# Single-residue changes in a nanobody against a BON domain-containing protein

The target is the BON domain-containing protein from Latescibacteria bacterium DG_63.

Target sequence: MSVEDYRINAQVRAALVRRWIDTSRLHVGTVNRVVYLNGVLCQTYRPRRDDAKDEINSMLSLIKKVEHDIKAIQGVRDVVFGLTNFKKRGGKWRVVARM

Starting nanobody, numbered sequentially along the chain: QVQLVESGGGSVQAGGSLRLSCAASGYTSATFLYGWFRQAPGKEREGVAALNTDDGTTYYADSVKGRFTVSLDNAKNTVYLQMNSLKPEDTALYYCAAAFNLDDGSLSEDDYDYWGQGTQVTVSA

The predicted pose of the binder on its target:
């Protein structure tokens, strides 16, 4: 891991913490300025929602913000997601599991 | 997260009717898109009907419009495909599919994340 990759990785972890992401369910790696995010993306605390549509929209908002934050880190070339609860297709995020 | 089990397939003569059922279980409260697909031997799987449970919108392939009706029983978490005026060309393995749809209600299999095992429908002349 290069010094720049190490810095990027640390900044990614800080961005996740700022959004209350449960980092115990994620693996974060950076190679050649490409960020890899694998596992489950969820927050450490999430109040129950009575409306399932609101919950899905909230999850979609979260992943979009996380993606934006990571791509905004200086030096990041790309971000690759291997998430079990989200899938990206045709440039759009889809929720595939609630966890 | 979502399991789908199809039933109701069988053999019927042309002009007859069948109702397929798809029992959904697991995390179904956010399952807003259900679809029915079919695959005849030697052909690619094709979309037949779809239902967006959020707004009630239905979608049908041109080949089945007016003959097939998709519906949902929320209390049973069961999706139905009522197939009337069946033709030999409707012979296929029928699959139920589901997704947490917020934007798309389509007959493209790429829009679906969960699939059942399939139930066979055979329509004889």
């Amino acid at each position: 891991m290069s010094v720049e990759d190490y810095r990027i990785n640390a900044q990614v972890r800080a961005a996740l913490v700022r959004r209350w992401i449960d980092t115990s369910r994620l693996h974060v790696g950076t190679v050649n300025r490409v960020v890899y995010l694998n596992g489950v993306l969820c927050q450490t605390y999430r109040p129950r929602r009575d409306d399932a549509k609101d919950e899905i929209n909230s999850m979609l908002s979260l992943i979009k913000k996380v993606e934006h934050d990571i791509k905004a880190i200086q030096g990041v070339r790309d971000v690759v997601f291997g998430l079990t609860n989200f899938k990206k297709r045709g440039g759009k995020w889809r929720v595939v599991a609630r966890m | 997260q979502v399991q789908l089990v199809e039933s109701g397939g069988g053999s019927v003569q042309a002009g007859g009717s069948l109702r397929l059922s798809c029992a959904a279980s697991g995390y179904t409260s956010a399952t807003f898109l259900y679809g029915w697909f079919r695959q005849a031997p030697g052909k690619e799987r094709e979309g037949v009907a779809a239902l967006n449970t959020d707004d009630g919108t239905t979608y049908y392939a041109d080949s089945v419009k007016g003959r097939f009706t998709v519906s949902l029983d929320n209390a049973k978490n069961t999706v139905y495909l009522q197939m009337n005026s069946l033709k030999p060309e409707d012979t296929a393995l029928y699959y139920c599919a589901a997704a947490f749809n917020l934007d798309d209600g389509s007959l493209s299999e790429d829009d679906y994340d969960y699939w059942g095992q399939g139930t066979q429908v055979t329509v004889s002349a």

All structures and effects on binding described here are computational predictions, not laboratory measurements.

## Step 1: Asn101→Gln

This change lengthens an amide side chain in the binder's CDR3. The starting design has no reliable placement on the target, so Asn101 has no contacts we can assign. The Asn101→Gln variant's predicted binding parallels that of the starting design. Its placement is also uncertain, and the starting design remains the running best.

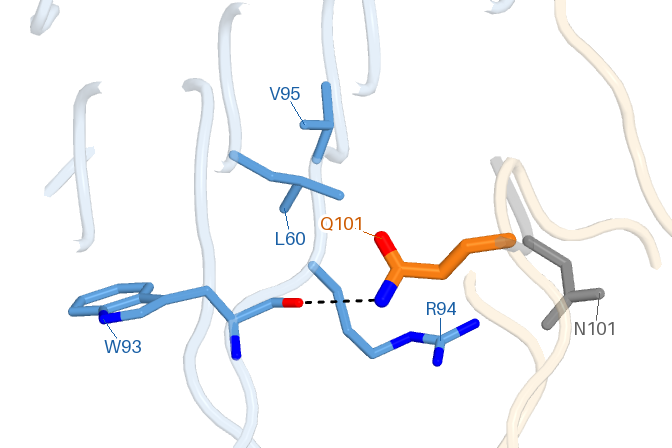
Asn101→Gln, with the old side chain in gray, the new one in orange, and target Leu60, Trp93, Arg94 and Val95 in blue. Here and below, any dashes link polar atoms that lie close in one sampled model; the text goes by what most predictions agree on, which may be fewer bonds.

## Step 2: Phe32→Leu

In CDR1, Phe32, whose partners are likewise unknown, trades its ring for a branched aliphatic side chain. The substitution reduces predicted affinity for the target. With neither design convincingly docked, there are no contacts to explain why. Phe32 stays.

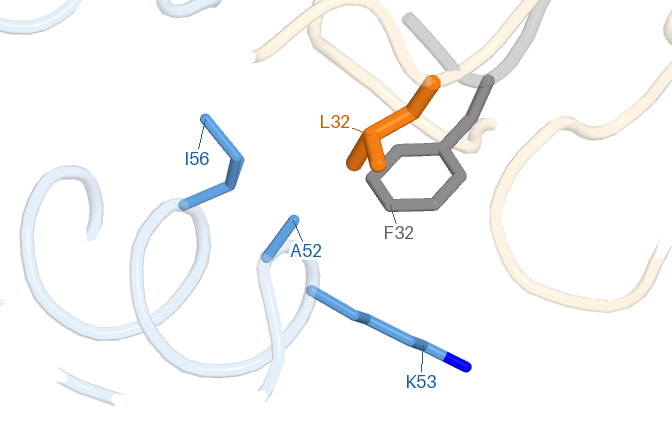
Phe32→Leu, shown with target Ala52, Lys53 and Ile56.

## Step 3: Tyr114→Phe

Tyr114, at the end of CDR3 and without defined contacts, loses its hydroxyl. The variant shows far better predicted binding and becomes the running best.

The nanobody now settles into a definite position, with Phe114 against target Val96. A plain phenyl ring probably suits this nonpolar neighbor because it has no hydroxyl to strip of water, though that contact alone may not explain so large a gain.

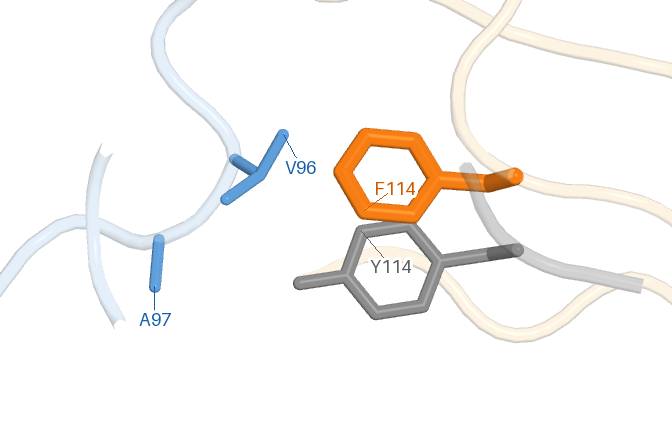
Tyr114→Phe, shown with target Val96 and Ala97.

## Step 4: Asp113→Trp

Next door in CDR3, tryptophan replaces Asp113, which forms salt bridges with target Lys87, Arg89 and Arg94 and rests against Arg94 and Val96. In predicted binding, the variant underperforms the running best by a wide margin and is dropped.

It no longer docks reliably. The likely reason is that a bulky, neutral indole cannot stand in for a carboxylate within a cluster of positive charges.

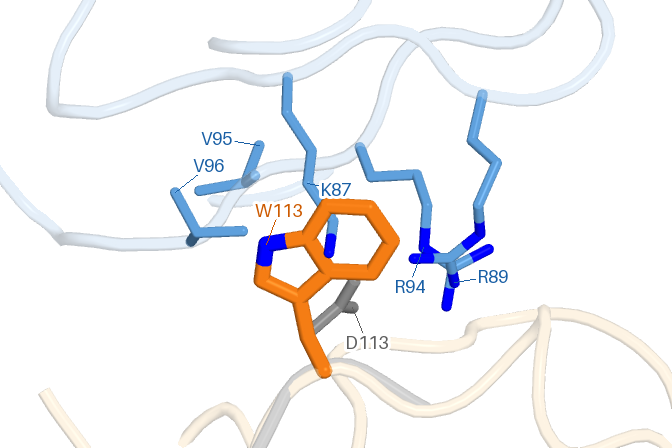
Asp113→Trp laid onto the earlier design's pose, with target Lys87, Arg89, Arg94, Val95 and Val96.

## Step 5: Ala99→Arg

Ala99 in CDR3, which only grazes target Arg94, becomes arginine. The substitution sharply reduces modelled affinity, so alanine stays.

The complex loses its defined arrangement. Arginine may be too long for the space, and it would also bring a positive charge toward an already basic surface.

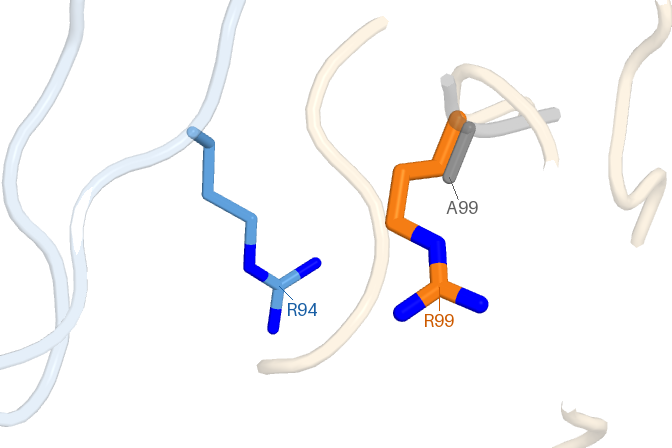
Ala99→Arg, shown with target Arg94.

## Step 6: Asn101→Gln

The change from step 1 returns, now alongside Phe114. Here Asn101 lies against target Arg94 and hydrogen-bonds to the backbone of Val95. The variant shows better predicted binding and becomes the running best.

Gln101 keeps those contacts and adds a hydrogen bond to the backbone of target Trp93, presumably thanks to its extra methylene. The contrast with step 1 suggests that this reach helps only once the loop is seated.

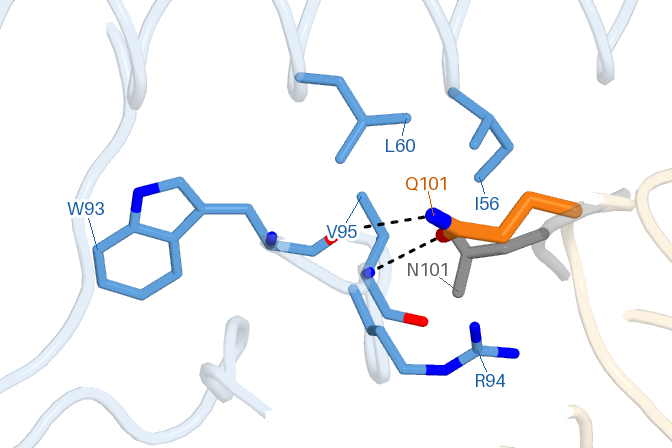
Asn101→Gln, shown with target Ile56, Leu60, Trp93, Arg94 and Val95.

## Step 7: Asp113→Trp

With Gln101 in place, tryptophan again replaces Asp113, which still pairs with target Lys87, Arg89 and Arg94 and touches Val96. The variant's computed binding falls far below that of the running best, and it is set aside.

Once more, no dependable placement emerges. The added hydrogen bond from Gln101 apparently cannot make up for the lost charge pairing.

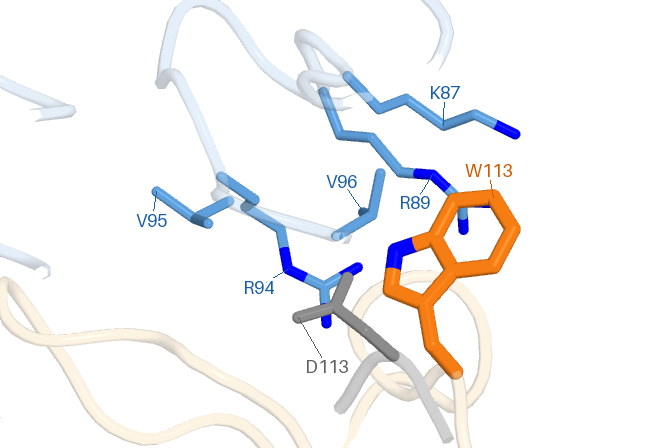
Asp113→Trp, shown with target Lys87, Arg89, Arg94, Val95 and Val96.

## Step 8: Gln101→Phe

Phenylalanine replaces Gln101, which hydrogen-bonds to the target backbone at Trp93 and Val95 and leans on Arg94. The substitution greatly reduces predicted affinity and is not kept.

The ring contacts target Lys92 and Arg94, but the backbone hydrogen bonds are gone. Nearby, target Arg94 swaps a salt bridge with binder Asp103 for one with Asp111, and binder Asp113 loses its packing against target Lys87 and Arg94. Nonpolar contact seems a poor exchange for an amide that satisfies the target's backbone.

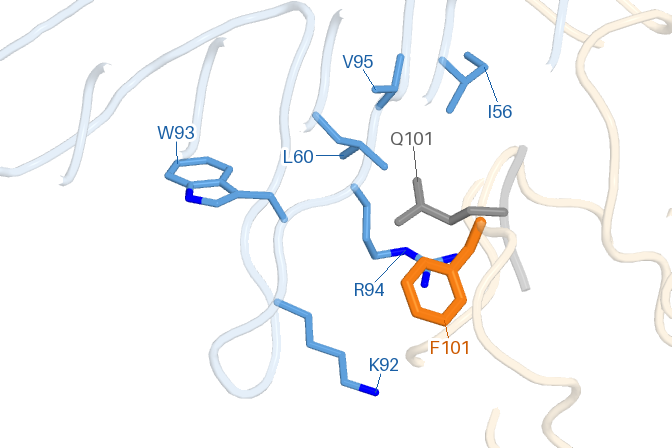
Gln101→Phe, shown with target Ile56, Leu60, Lys92, Trp93, Arg94 and Val95.

## Step 9: Phe100→Leu

Phe100 in CDR3, nestled against target Ile56, Val95 and Val96, becomes leucine. The variant shows much poorer modelled binding, so phenylalanine stays.

Leu100 still reaches target Ile56 and Val95 but misses Val96. This hydrophobic patch spans helix, strand and loop, and covering it probably takes the breadth of a ring.

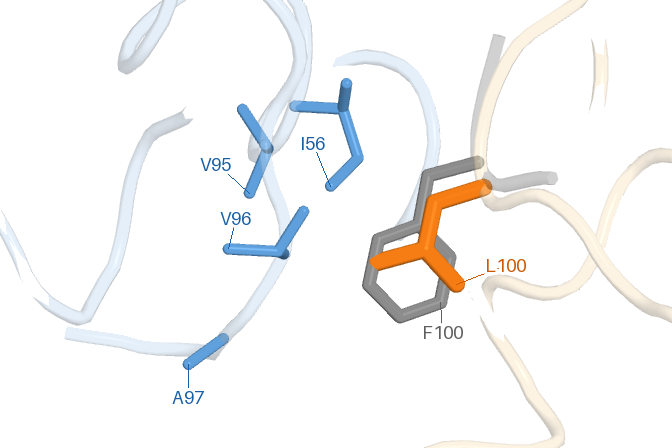
Phe100→Leu, shown with target Ile56, Val95, Val96 and Ala97.

## Step 10: Tyr112→Phe

This change removes the hydroxyl from Tyr112, a CDR3 residue whose backbone hydrogen-bonds to target Arg89. The variant's predicted binding parallels that of the running best, which keeps tyrosine.

Phe112 makes the same backbone bond, although binder Asp113 loses its packing against target Lys87. The hydroxyl appears to contribute little.

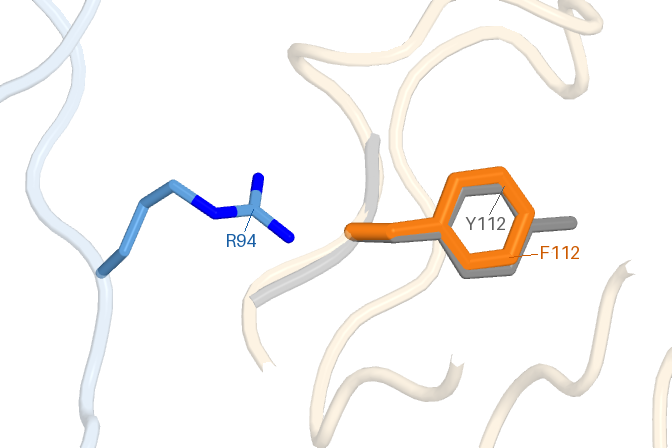
Tyr112→Phe, shown with target Arg94.

## Step 11: Phe32→Pro

Back in CDR1, proline replaces Phe32, which now lies against target Lys53. The substitution reduces computed affinity and is discarded.

Pro32 finds no consistent partner, and binder Tyr27 shifts its hydrogen bond from target Glu55 to Arg98. Proline may distort the loop, but since leucine also fared worse, loss of the aromatic surface is a plausible common cause.

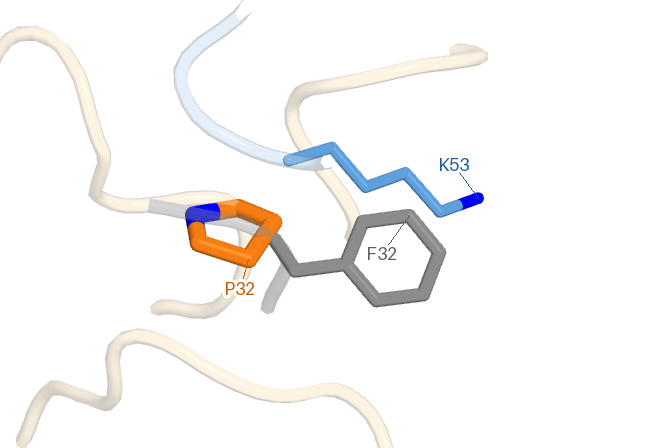
Phe32→Pro, shown with target Lys53.

## Step 12: Asp113→Glu

Glutamate keeps the charge of Asp113 and adds a methylene. The aspartate bridges target Lys87, Arg89 and Arg94 while touching Val96. The variant shows far poorer predicted binding, and aspartate stays.

Glu113 holds on to target Arg89, Arg94 and Val96 but loses Lys87. Charge alone therefore seems insufficient, and the shorter side chain probably fits the basic cluster better.

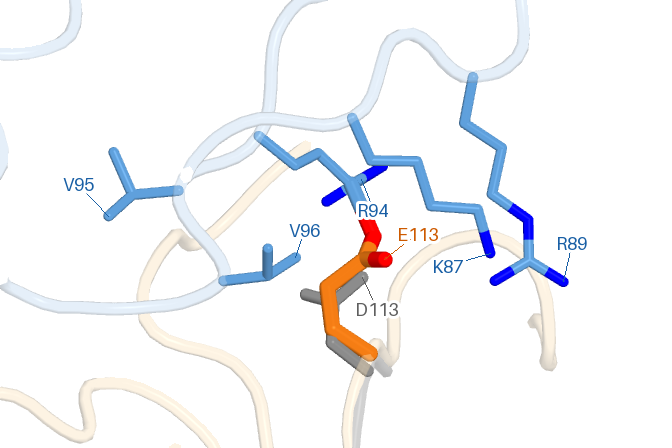
Asp113→Glu, shown with target Lys87, Arg89, Arg94, Val95 and Val96.

## Step 13: Tyr112→Trp

Tyr112, which meets target Arg89 through a backbone hydrogen bond, becomes tryptophan. In modelled binding, the variant heavily underperforms the running best and is dropped.

No trustworthy docking remains to inspect. Since phenylalanine is tolerated, the larger indole may disturb the loop conformation that presents the binder's Asp113 and Phe114.

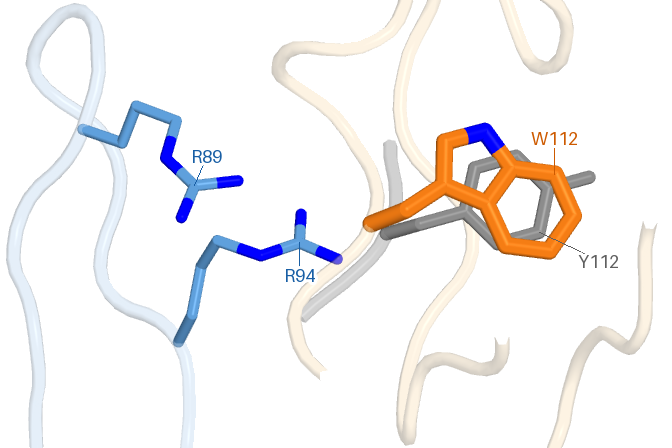
Tyr112→Trp, shown with target Arg89 and Arg94.

## Step 14: Tyr27→Asp

Aspartate replaces Tyr27 in CDR1, which rests on target Ala52 and Arg98 and hydrogen-bonds to Glu55. The substitution enhances predicted affinity, and this variant becomes the running best.

Asp27 forms a salt bridge with target Arg98, which also gains a hydrogen bond from binder Ser29 and packing from Ala30. Gathering CDR1 around this arginine seems to outweigh losing the tyrosine's contacts and the packing of binder Gln1 against target Ala97.

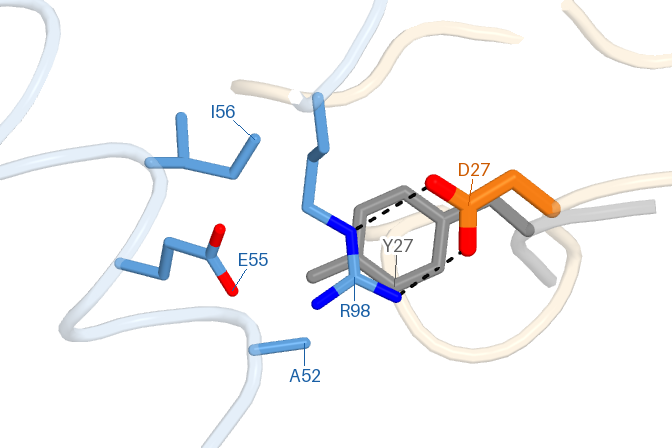
Tyr27→Asp, shown with target Ala52, Glu55, Ile56 and Arg98.

## Step 15: Asp104→Glu

Asp104 in CDR3, salt-bridged to target Lys92, is lengthened to glutamate. The variant shows essentially unchanged predicted binding and is not carried forward.

Glu104 makes no persistent contact with the target. The bridge to Lys92 thus appears dispensable, as ion pairs exposed to water often are.

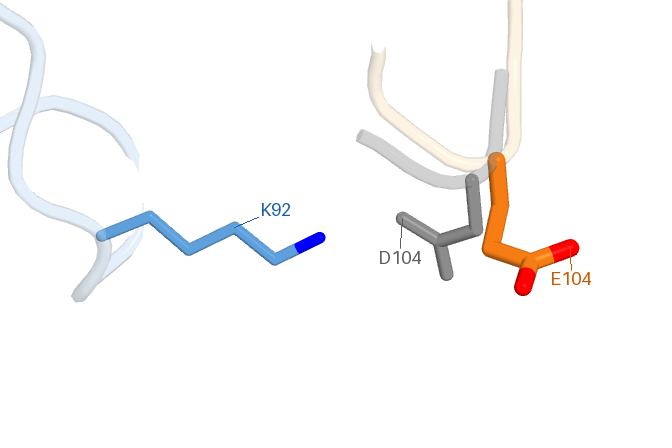
Asp104→Glu, shown with target Lys92.

## Step 16: Ser29→Arg

Arginine replaces Ser29 in CDR1, which hydrogen-bonds to target Arg98. The variant's computed binding is about level with that of the running best, so serine stays.

Arg29 gives up that bond and merely brushes target Ala52 and Lys53. The serine's hydrogen bond is probably a minor part of the hold on Arg98.

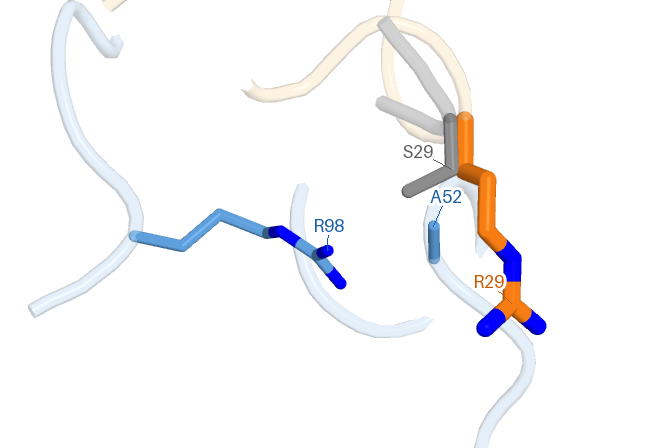
Ser29→Arg, shown with target Ala52 and Arg98.

## Step 17: Ala99→Ser

Ala99, in glancing contact with target Arg94, gains a hydroxyl. The substitution is roughly neutral with respect to predicted affinity, and alanine is retained.

Ser99 hydrogen-bonds to target Arg94, perhaps only repaying the cost of displacing water. Taken with the arginine result, this suggests a position suited to small residues.

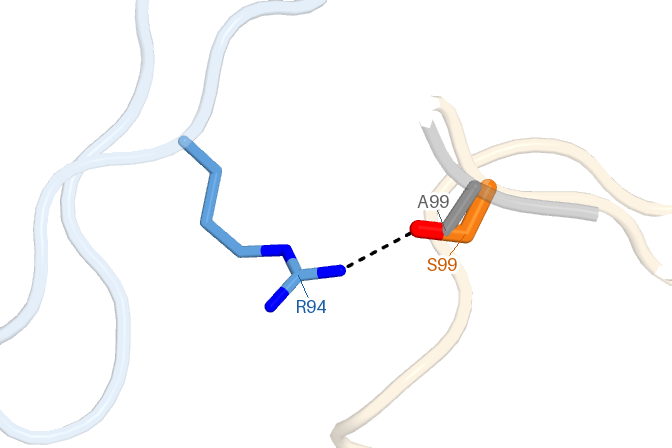
Ala99→Ser, shown with target Arg94.

## Tyr27→Asp/Asn101→Gln/Tyr114→Phe

The best design overall comes from step 14 and carries Tyr27→Asp/Asn101→Gln/Tyr114→Phe. Its predicted binding is far better than the starting design's, although the modelled interface is only moderately certain.

Final sequence: QVQLVESGGGSVQAGGSLRLSCAASGDTSATFLYGWFRQAPGKEREGVAALNTDDGTTYYADSVKGRFTVSLDNAKNTVYLQMNSLKPEDTALYYCAAAFQLDDGSLSEDDYDFWGQGTQVTVSA

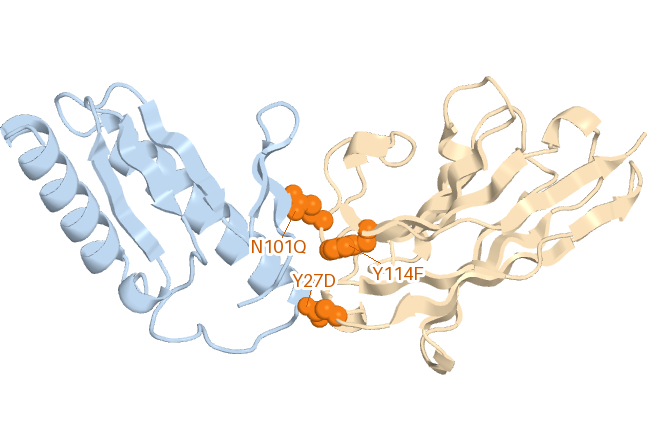
The whole final complex, with the target in pale blue, the binder in pale orange, and the side chains from Tyr27→Asp/Asn101→Gln/Tyr114→Phe as orange spheres.

## What this target wants from a binder

The predictions favor a binder that meets the target's basic stretch from Lys87 to Arg98 with well-placed acids, mostly from CDR3. Binder position 113 prefers aspartate, which pairs with target Arg89 and Arg94 in the final model. An aspartate at CDR1 position 27 engages target Arg98.

They also favor phenylalanine at binder position 100, across target Ile56, Val95 and Val96; at 114, against target Val96; and at 32, against target Ala52 and Lys53. Once the binder is seated, glutamine at 101 supplies an amide long enough to bond to the target backbone at Trp93 and Val95.

The binder's positions 29 and 104 tolerate the changes tried, 99 accepts alanine or serine, and 112 accepts tyrosine or phenylalanine. The predictions argue against arginine at 99, tryptophan at 112, a longer or bulkier residue at 113, a ring in place of the amide at 101, and removing the rings at 32 and 100.